# Changes to a minibinder against a YtkA-like domain-containing protein

The target is a YtkA-like domain-containing protein from Arcobacteraceae.

Target sequence: MKNIFKLFAGLLVAFNLVHADPLLQEGSKDGYDVKLSSEKSLVMGSNEIIIELAKDGAKLSNAKVKIKFFMPEMPGMPYMESEIKGKIVDGKFKASVNFAMGGTWQYQLKFKTEDGKVHTVRGSVNI

Starting binder sequence: SILERIRRRFRRLLREHMRWLEREERRMRGEGLSDEEIRQTLRDWLQNFLNFFGQQAQQELQQ

Structure prediction before any mutation:
Amino acid sequence: MKNIFKLFAGLLVAFNLVHADPLLQEGSKDGYDVKLSSEKSLVMGSNEIIIELAKDGAKLSNAKVKIKFFMPEMPGMPYMESEIKGKIVDGKFKASVNFAMGGTWQYQLKFKTEDGKVHTVRGSVNI
Amino acid sequence: SILERIRRRFRRLLREHMRWLEREERRMRGEGLSDEEIRQTLRDWLQNFLNFFGQQAQQELQQ
Repeated sequence: MKNIFKLFAGLLVAFNLVHADPLLQEGSKDGYDVKLSSEKSLVMGSNEIIIELAKDGAKLSNAKVKIKFFMPEMPGMPYMESEIKGKIVDGKFKASVNFAMGGTWQYQLKFKTEDGKVHTVRGSVNI
Repeated sequence: SILERIRRRFRRLLREHMRWLEREERRMRGEGLSDEEIRQTLRDWLQNFLNFFGQQAQQELQQ
């Protein structure tokens, strides 16, 4: 217990100034290029996140997308989530996301391509 | 005393949370996660708990 406390106390001081940047996460899944971004730093409350999908440099169209942001249930804290559904139009979907509190939120992004296959991307964001 | 109730609840829940974090540390280590991955995850989870409890306590004090 004592060692865990020292670890967490150090973390709270060290990173407050670093977390002001807007969201930008990029990667690939199953041959698709996936990008999550925001114009402004993410905050508690309402945010807009841009999801972009492409394959081989070509923007996807008509792909159905769903993104779930969540905090797992743990002692003293209930499970929490915010889920947004939409469709990629001209390679993009702008999601309106509400974060009920600050902290680290996990996410699960799913997109369904025209062949009917579902692709899942996982990650996290700091609020 | 509302403050005493909040303080007692915090002590109880923090104790439960720390026991859970110790179990999760062992589980993650058994799954082969690195020390750095484990420390970061535990930091994130504890901070989430502290944020949540603080928000709930603030709401109680405003009632």

All structures and effects described here come from computation, not from experiment.

1. Q: How would you characterise the impact of the binder change p.Glu16Ala on the bound state? A: The modelled bound state is essentially unaltered. Position 16, in the binder's first helix, only grazes target Pro75 as either glutamate or alanine, so the long acidic side chain seems to add little. The starting sequence remains the working design.

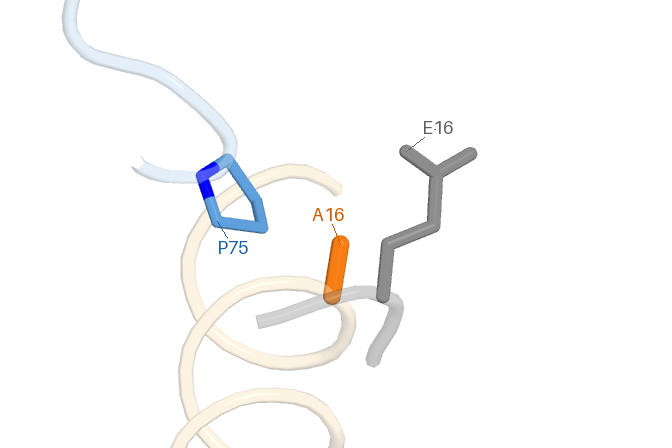
The change p.Glu16Ala beside target Pro75, with the old side chain in gray, the new one in orange and the target in blue. Here and below, any dashes link polar atoms that lie close in one sampled model; some don't hold up in repeat predictions, and the text doesn't count them.

2. Q: Is p.Met18Gln harmful or helpful to the complex with the target? A: Neither; it is predicted to be roughly neutral. Neither side chain makes lasting contact with the target. Binder His17 loses its hydrogen bond to the backbone of target Pro75, and binder Phe49 leaves target Gly76, apparently at little cost. Met18 stays.

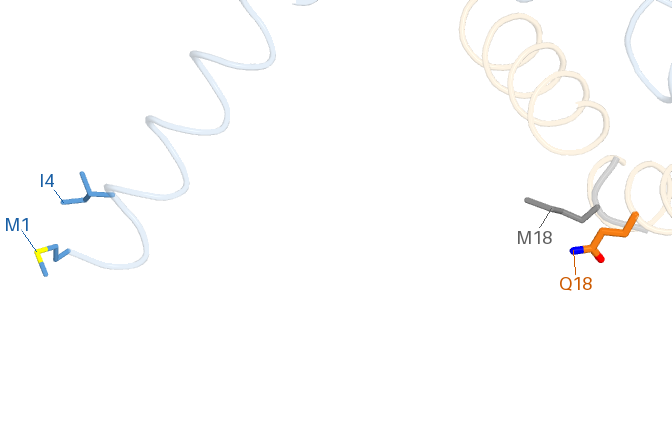
The change p.Met18Gln, with target Met1 and Ile4.

3. Q: What is the expected binding outcome of p.Leu14Val + p.Gln55Met? A: Probably improved binding. Binder position 14 has no regular partner on the target before or after. In the second helix, Gln55 only brushes target Met44, Ala100 and Met101, whereas Met55 rests against Met101. This nonpolar contact is a plausible source of the gain, though neither change is tested alone. The mutant becomes the working design.

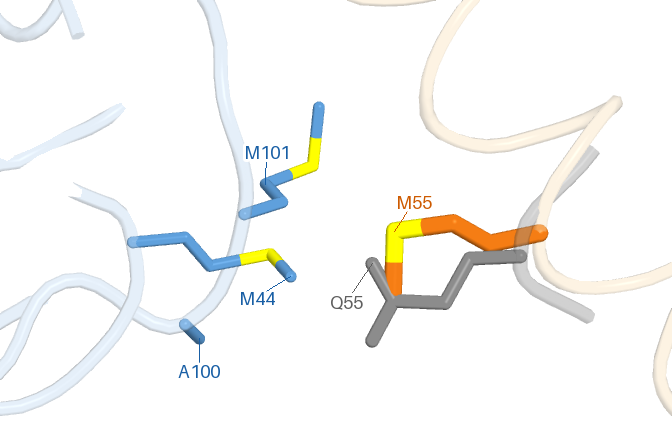
The change p.Gln55Met, with target Met44, Ala100 and Met101.

4. Q: How does p.Asn48Ser + p.Phe49Arg affect the bound state? A: It is predicted to be greatly destabilised. Binder Asn48 lies against target Met71 and Met77 and hydrogen-bonds to the backbone of Thr104, while binder Phe49 skims target Met74, Pro75 and Met77. The mutant cannot be placed reliably, so its contacts are unknown. Serine may be too short for the bond, or arginine's charge may suit the nonpolar loop poorly. Both changes are dropped.

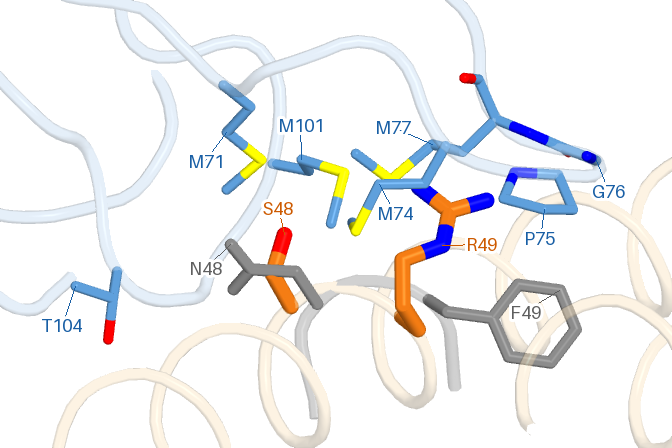
The mutant p.Asn48Ser + p.Phe49Arg laid onto the earlier pose, with target Met71, Met74, Pro75, Met77 and Thr104.

5. Q: Does p.Trp45Tyr help or harm the complex? A: Neither; the computed effect is about neutral. Tyrosine sits against target Pro72 and Met74 just as tryptophan does, suggesting that a smaller aromatic ring is enough here. The working design keeps Trp45.

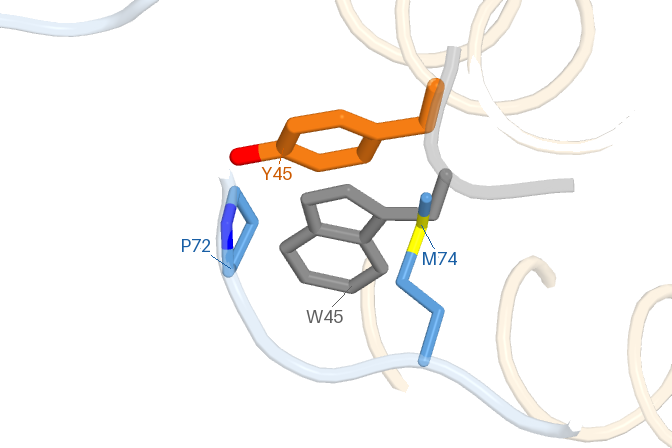
The change p.Trp45Tyr, with target Pro72 and Met74.

6. Q: What binding outcome should we expect from p.Phe49Tyr? A: Probably much diminished binding. Where phenylalanine makes only glancing contact, tyrosine presses on target Met74 and Met77 and hydrogen-bonds to the backbone of Pro75. However, binder Leu13 and Phe52 lose target Gly76, and binder Asn48 loses target Met77. Accommodating the hydroxyl may disturb the loop's fit against its other partners, outweighing the local gain. Phe49 stays.

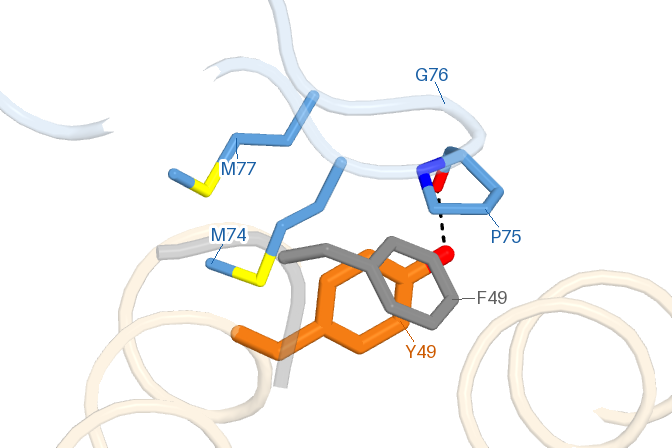
The change p.Phe49Tyr, with target Met74, Pro75, Gly76 and Met77.

7. Q: How would you characterise the impact of p.Asp44Glu on the bound state? A: It is predicted to be about the same. Both acidic side chains lean on target Thr104, and the extra carbon brings no new partner. The change is not carried forward.

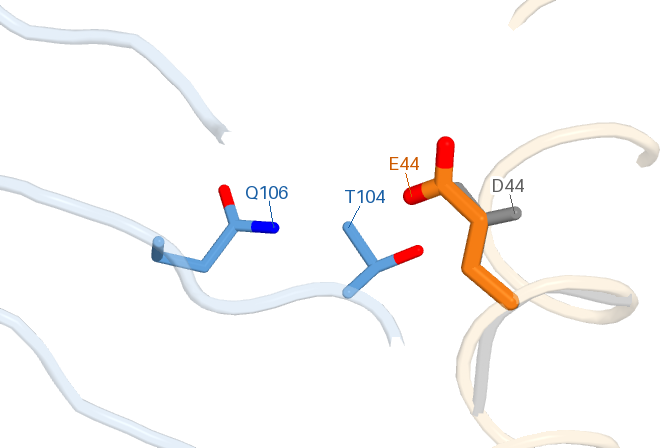
The change p.Asp44Glu, with target Thr104 and Gln106 and the old binder laid onto the new pose.

8. Q: Is p.Trp20Leu harmful or helpful to the complex? A: Neither, according to the prediction. Leucine keeps tryptophan's contacts with target Met74 and Pro75. Binder Leu13 and His17 gain target Pro75, and binder Leu46 gains target Leu11, while binder Trp45 loses target Pro72. A smaller hydrophobic residue seems adequate, perhaps because its neighbours adjust. The working design retains Trp20.

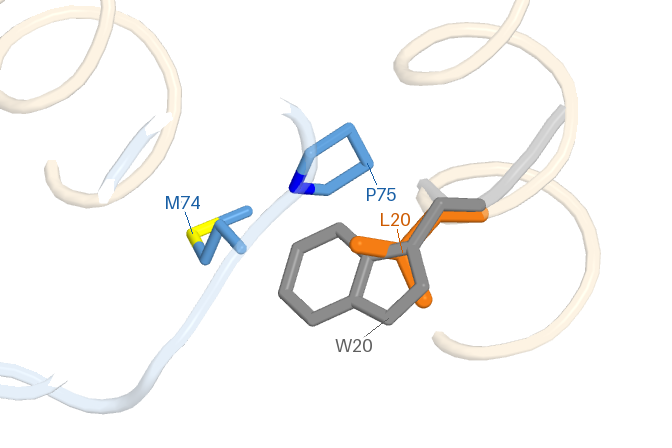
The change p.Trp20Leu, with target Met74 and Pro75 and the old binder laid onto the new pose.

9. Q: What is the expected binding outcome of p.His17Phe + p.Phe52Met? A: Probably far weaker binding. In the working design, His17 touches target Met74, and Phe52 spans target Gly76, Met77, Pro78 and Met101. No dependable arrangement emerges for the mutant. Losing a flat, rigid ring at 52 could be responsible, as could extra bulk at 17, and the two cannot be separated. Neither change is kept.

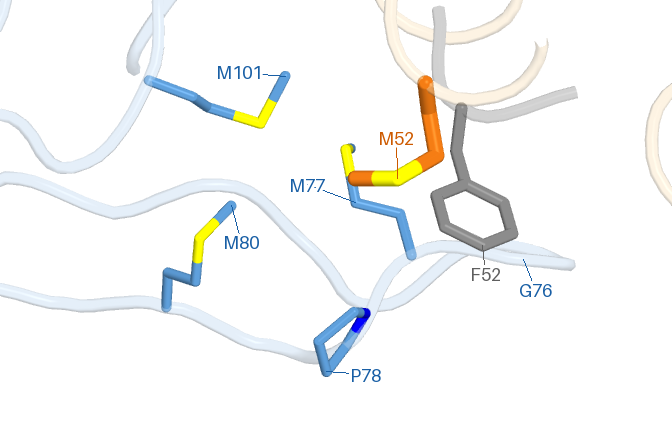
The change p.Phe52Met, with target Gly76, Met77, Pro78, Met80 and Met101.

10. Q: What does p.Trp45Tyr + p.Phe52Tyr do to the bound state? A: The modelled bound state is stabilised. Binder Tyr45 keeps target Pro72 and Met74. Binder Tyr52 preserves the phenylalanine's contacts with target Gly76, Met77, Pro78 and Met101, and also reaches Met80. Because p.Trp45Tyr alone is about neutral in the same background, the gain points to Tyr52, whose hydroxyl may extend a ring that already fits. Both changes enter the working design.

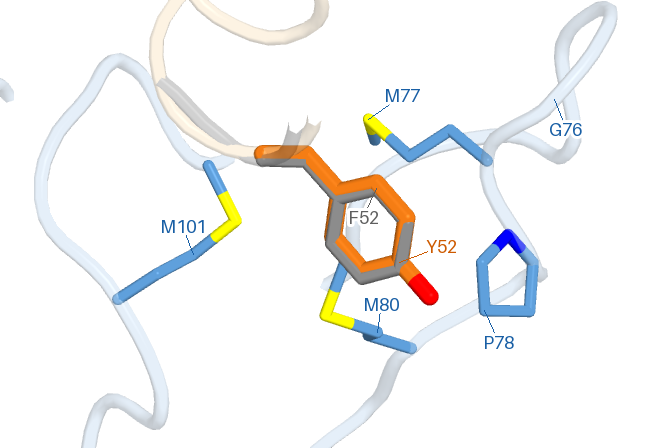
The change p.Phe52Tyr, with target Gly76, Met77, Pro78, Met80 and Met101 and the old binder laid onto the new pose.

11. Q: Is p.His17Val harmful or helpful to the complex with the target? A: It is predicted to be helpful. Histidine contacts target Met74, whereas valine settles against Pro75. Binder Leu13 also gains target Pro75, and binder Trp20 gains target Pro72. A compact nonpolar side chain plausibly suits the proline ring and lets the first helix fit the loop more closely. Val17 joins the working design.

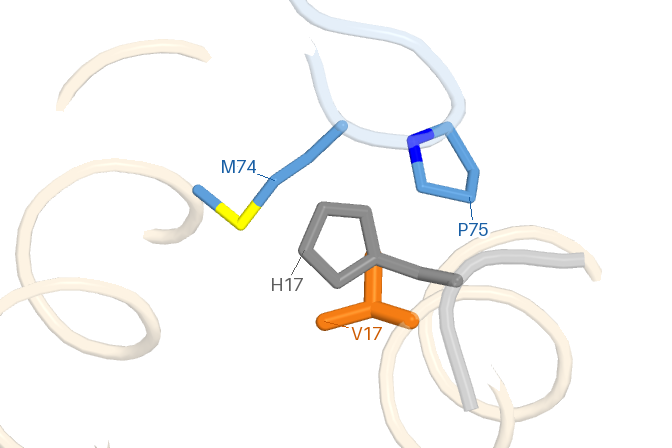
The change p.His17Val, with target Met74 and Pro75.

12. Q: What is the expected binding outcome of p.Met18Tyr? A: Probably diminished binding. Binder Met18 now lies against Phe8 in a target helix, and tyrosine holds no lasting contact. Flexible methionine may fit where a rigid ring cannot. This would also square with the neutral glutamine mutant, made when Met18 had no such contact to lose. Met18 stays.

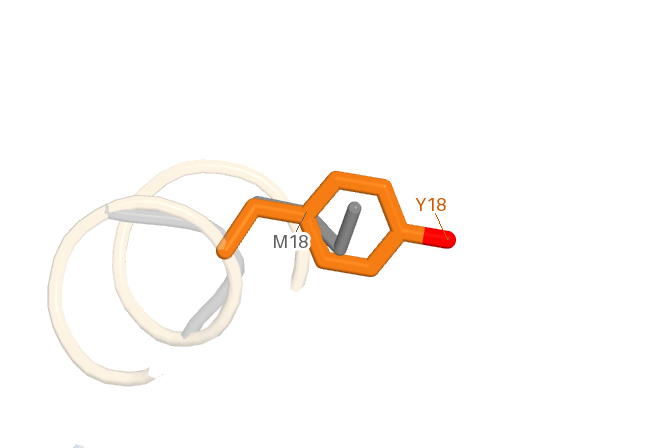
The change p.Met18Tyr, with the old binder laid onto the new pose and no target residue near enough to draw.

13. Q: How would you characterise the impact of p.Glu16Asn + p.Phe49Met on the bound state? A: It is strongly destabilised in the prediction. Binder Glu16 now rests on target Pro75, which asparagine only grazes, while binder Met49 engages target Met74 more fully than phenylalanine does. Binder Asn48 gains packing against target Thr104, binder Phe53 meets target Gly76, and binder Asn51 hydrogen-bonds to the backbone of target Gly102. Yet binder Leu13 loses target Gly76, and binder Trp20 and Tyr45 lose target Pro72. Those losses may dominate, but neither change can be singled out. Both are discarded.

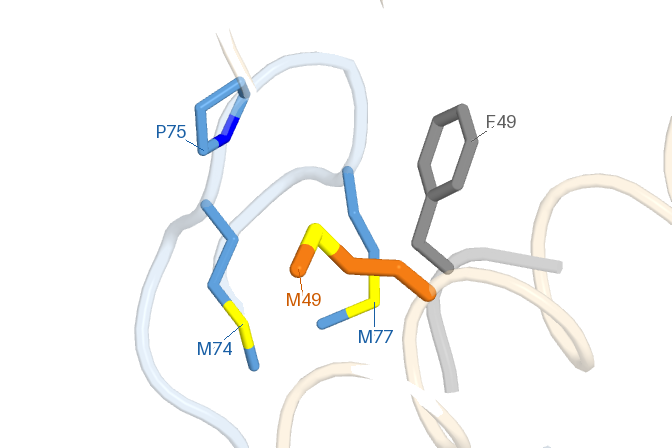
The change p.Phe49Met, with target Met74, Pro75 and Met77.

14. Q: Does p.Met18Ile + p.Tyr52Pro help or harm the complex? A: It is predicted to be very harmful. The changes replace both the methionine on target Phe8 and the ring spanning target Gly76, Met77, Pro78, Met80 and Met101. The mutant's placement is too uncertain to assign contacts. Proline lacks a backbone amide hydrogen and could disrupt the second helix, though isoleucine may share the blame. The working design stands.

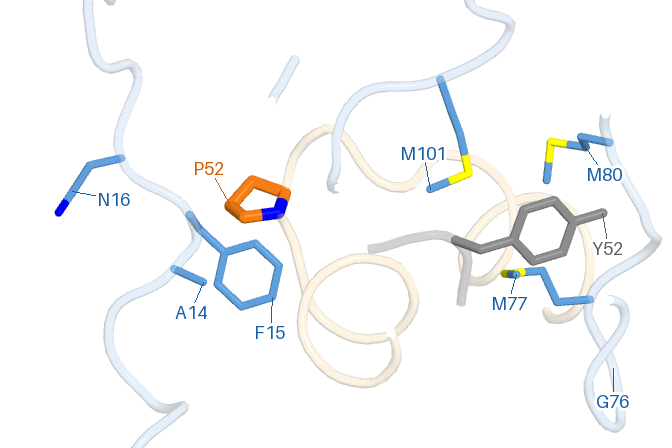
The change p.Tyr52Pro, with the mutant laid onto the earlier pose near target Gly76, Met77, Met80 and Met101.

15. Q: What binding outcome should we expect from p.Glu25Ser + p.Asn48Asp? A: Probably diminished binding. Binder Ser25 gives up a faint contact with target Ile4. Binder Asp48 keeps target Met71, Met77 and the hydrogen bond to the Thr104 backbone, but the binder shifts and its Tyr52 loses target Met80. A charge among methionines may be costly, although the change at 48 is not isolated. Neither change is kept.

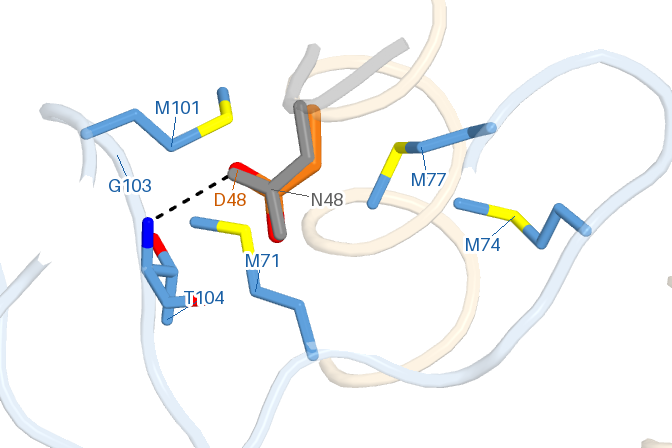
The change p.Asn48Asp, with target Met71, Met77 and Thr104.

16. Q: How does p.Asn48Gln affect the bound state? A: The modelled bound state is greatly destabilised. Glutamine hydrogen-bonds to the target backbone at Gly102 instead of Thr104, and keeps target Met71 while trading Met77 for Gly103. The binder moves, its Phe49 gaining target Met74 and its Tyr52 losing target Met80. Since the amide group is the same, the extra length is the likely cause. Asn48 stays.

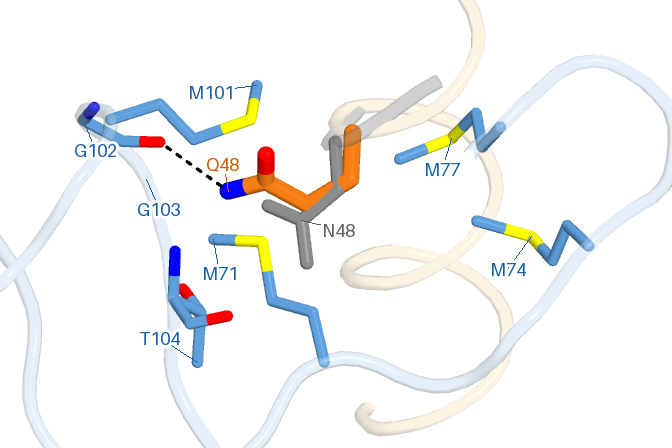
The change p.Asn48Gln, with target Met71, Met77, Gly102, Gly103 and Thr104.

The best design overall is mutant 11, which carries p.Leu14Val + p.His17Val + p.Trp45Tyr + p.Phe52Tyr + p.Gln55Met. Its interface is modelled with confidence, and it is predicted to bind far better than the starting design.

Final binder sequence: SILERIRRRFRRLVREVMRWLEREERRMRGEGLSDEEIRQTLRDYLQNFLNYFGMQAQQELQQ

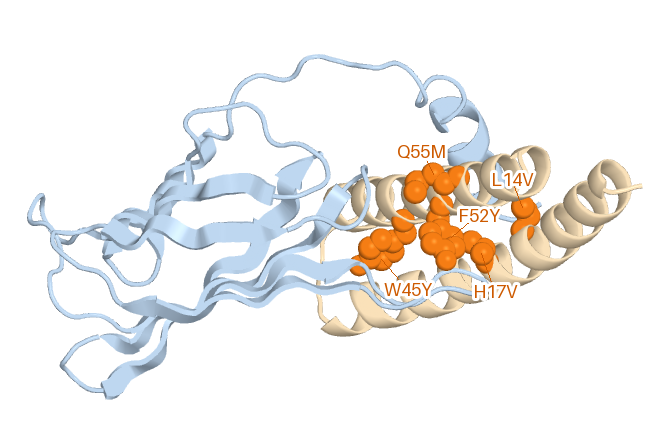
The final complex, with the target in pale blue, the binder in pale orange and side chains that differ from the start as orange spheres.

What does this target want from a binder? The predictions favour nonpolar and aromatic side chains around its methionine- and proline-rich stretch from Met71 to Met80. On the binder's second helix, they favour tyrosine at 52, bridging that stretch and target Met101, and asparagine at 48, a short neutral amide that bonds to the backbone of target Thr104. On the first helix, they favour compact valine at 17 against target Pro75, supported by binder Leu13, and methionine at 18 against target Phe8. Binder Val14 and Met55 are favoured as a pair, although neither is a steady contact in the final complex. There appears to be latitude for tryptophan or leucine at binder position 20, either acid at 44, and tryptophan or tyrosine at 45.

The predictions disfavour glutamine at binder position 48 and tyrosine at 49 or 18. With less certainty, because each comes paired with another change, they also disfavour serine or aspartate at 48, arginine or methionine at 49, and removal of the ring at 52. They favour leaving binder Phe49 in light contact, since closer packing there comes with losses elsewhere along the target loop.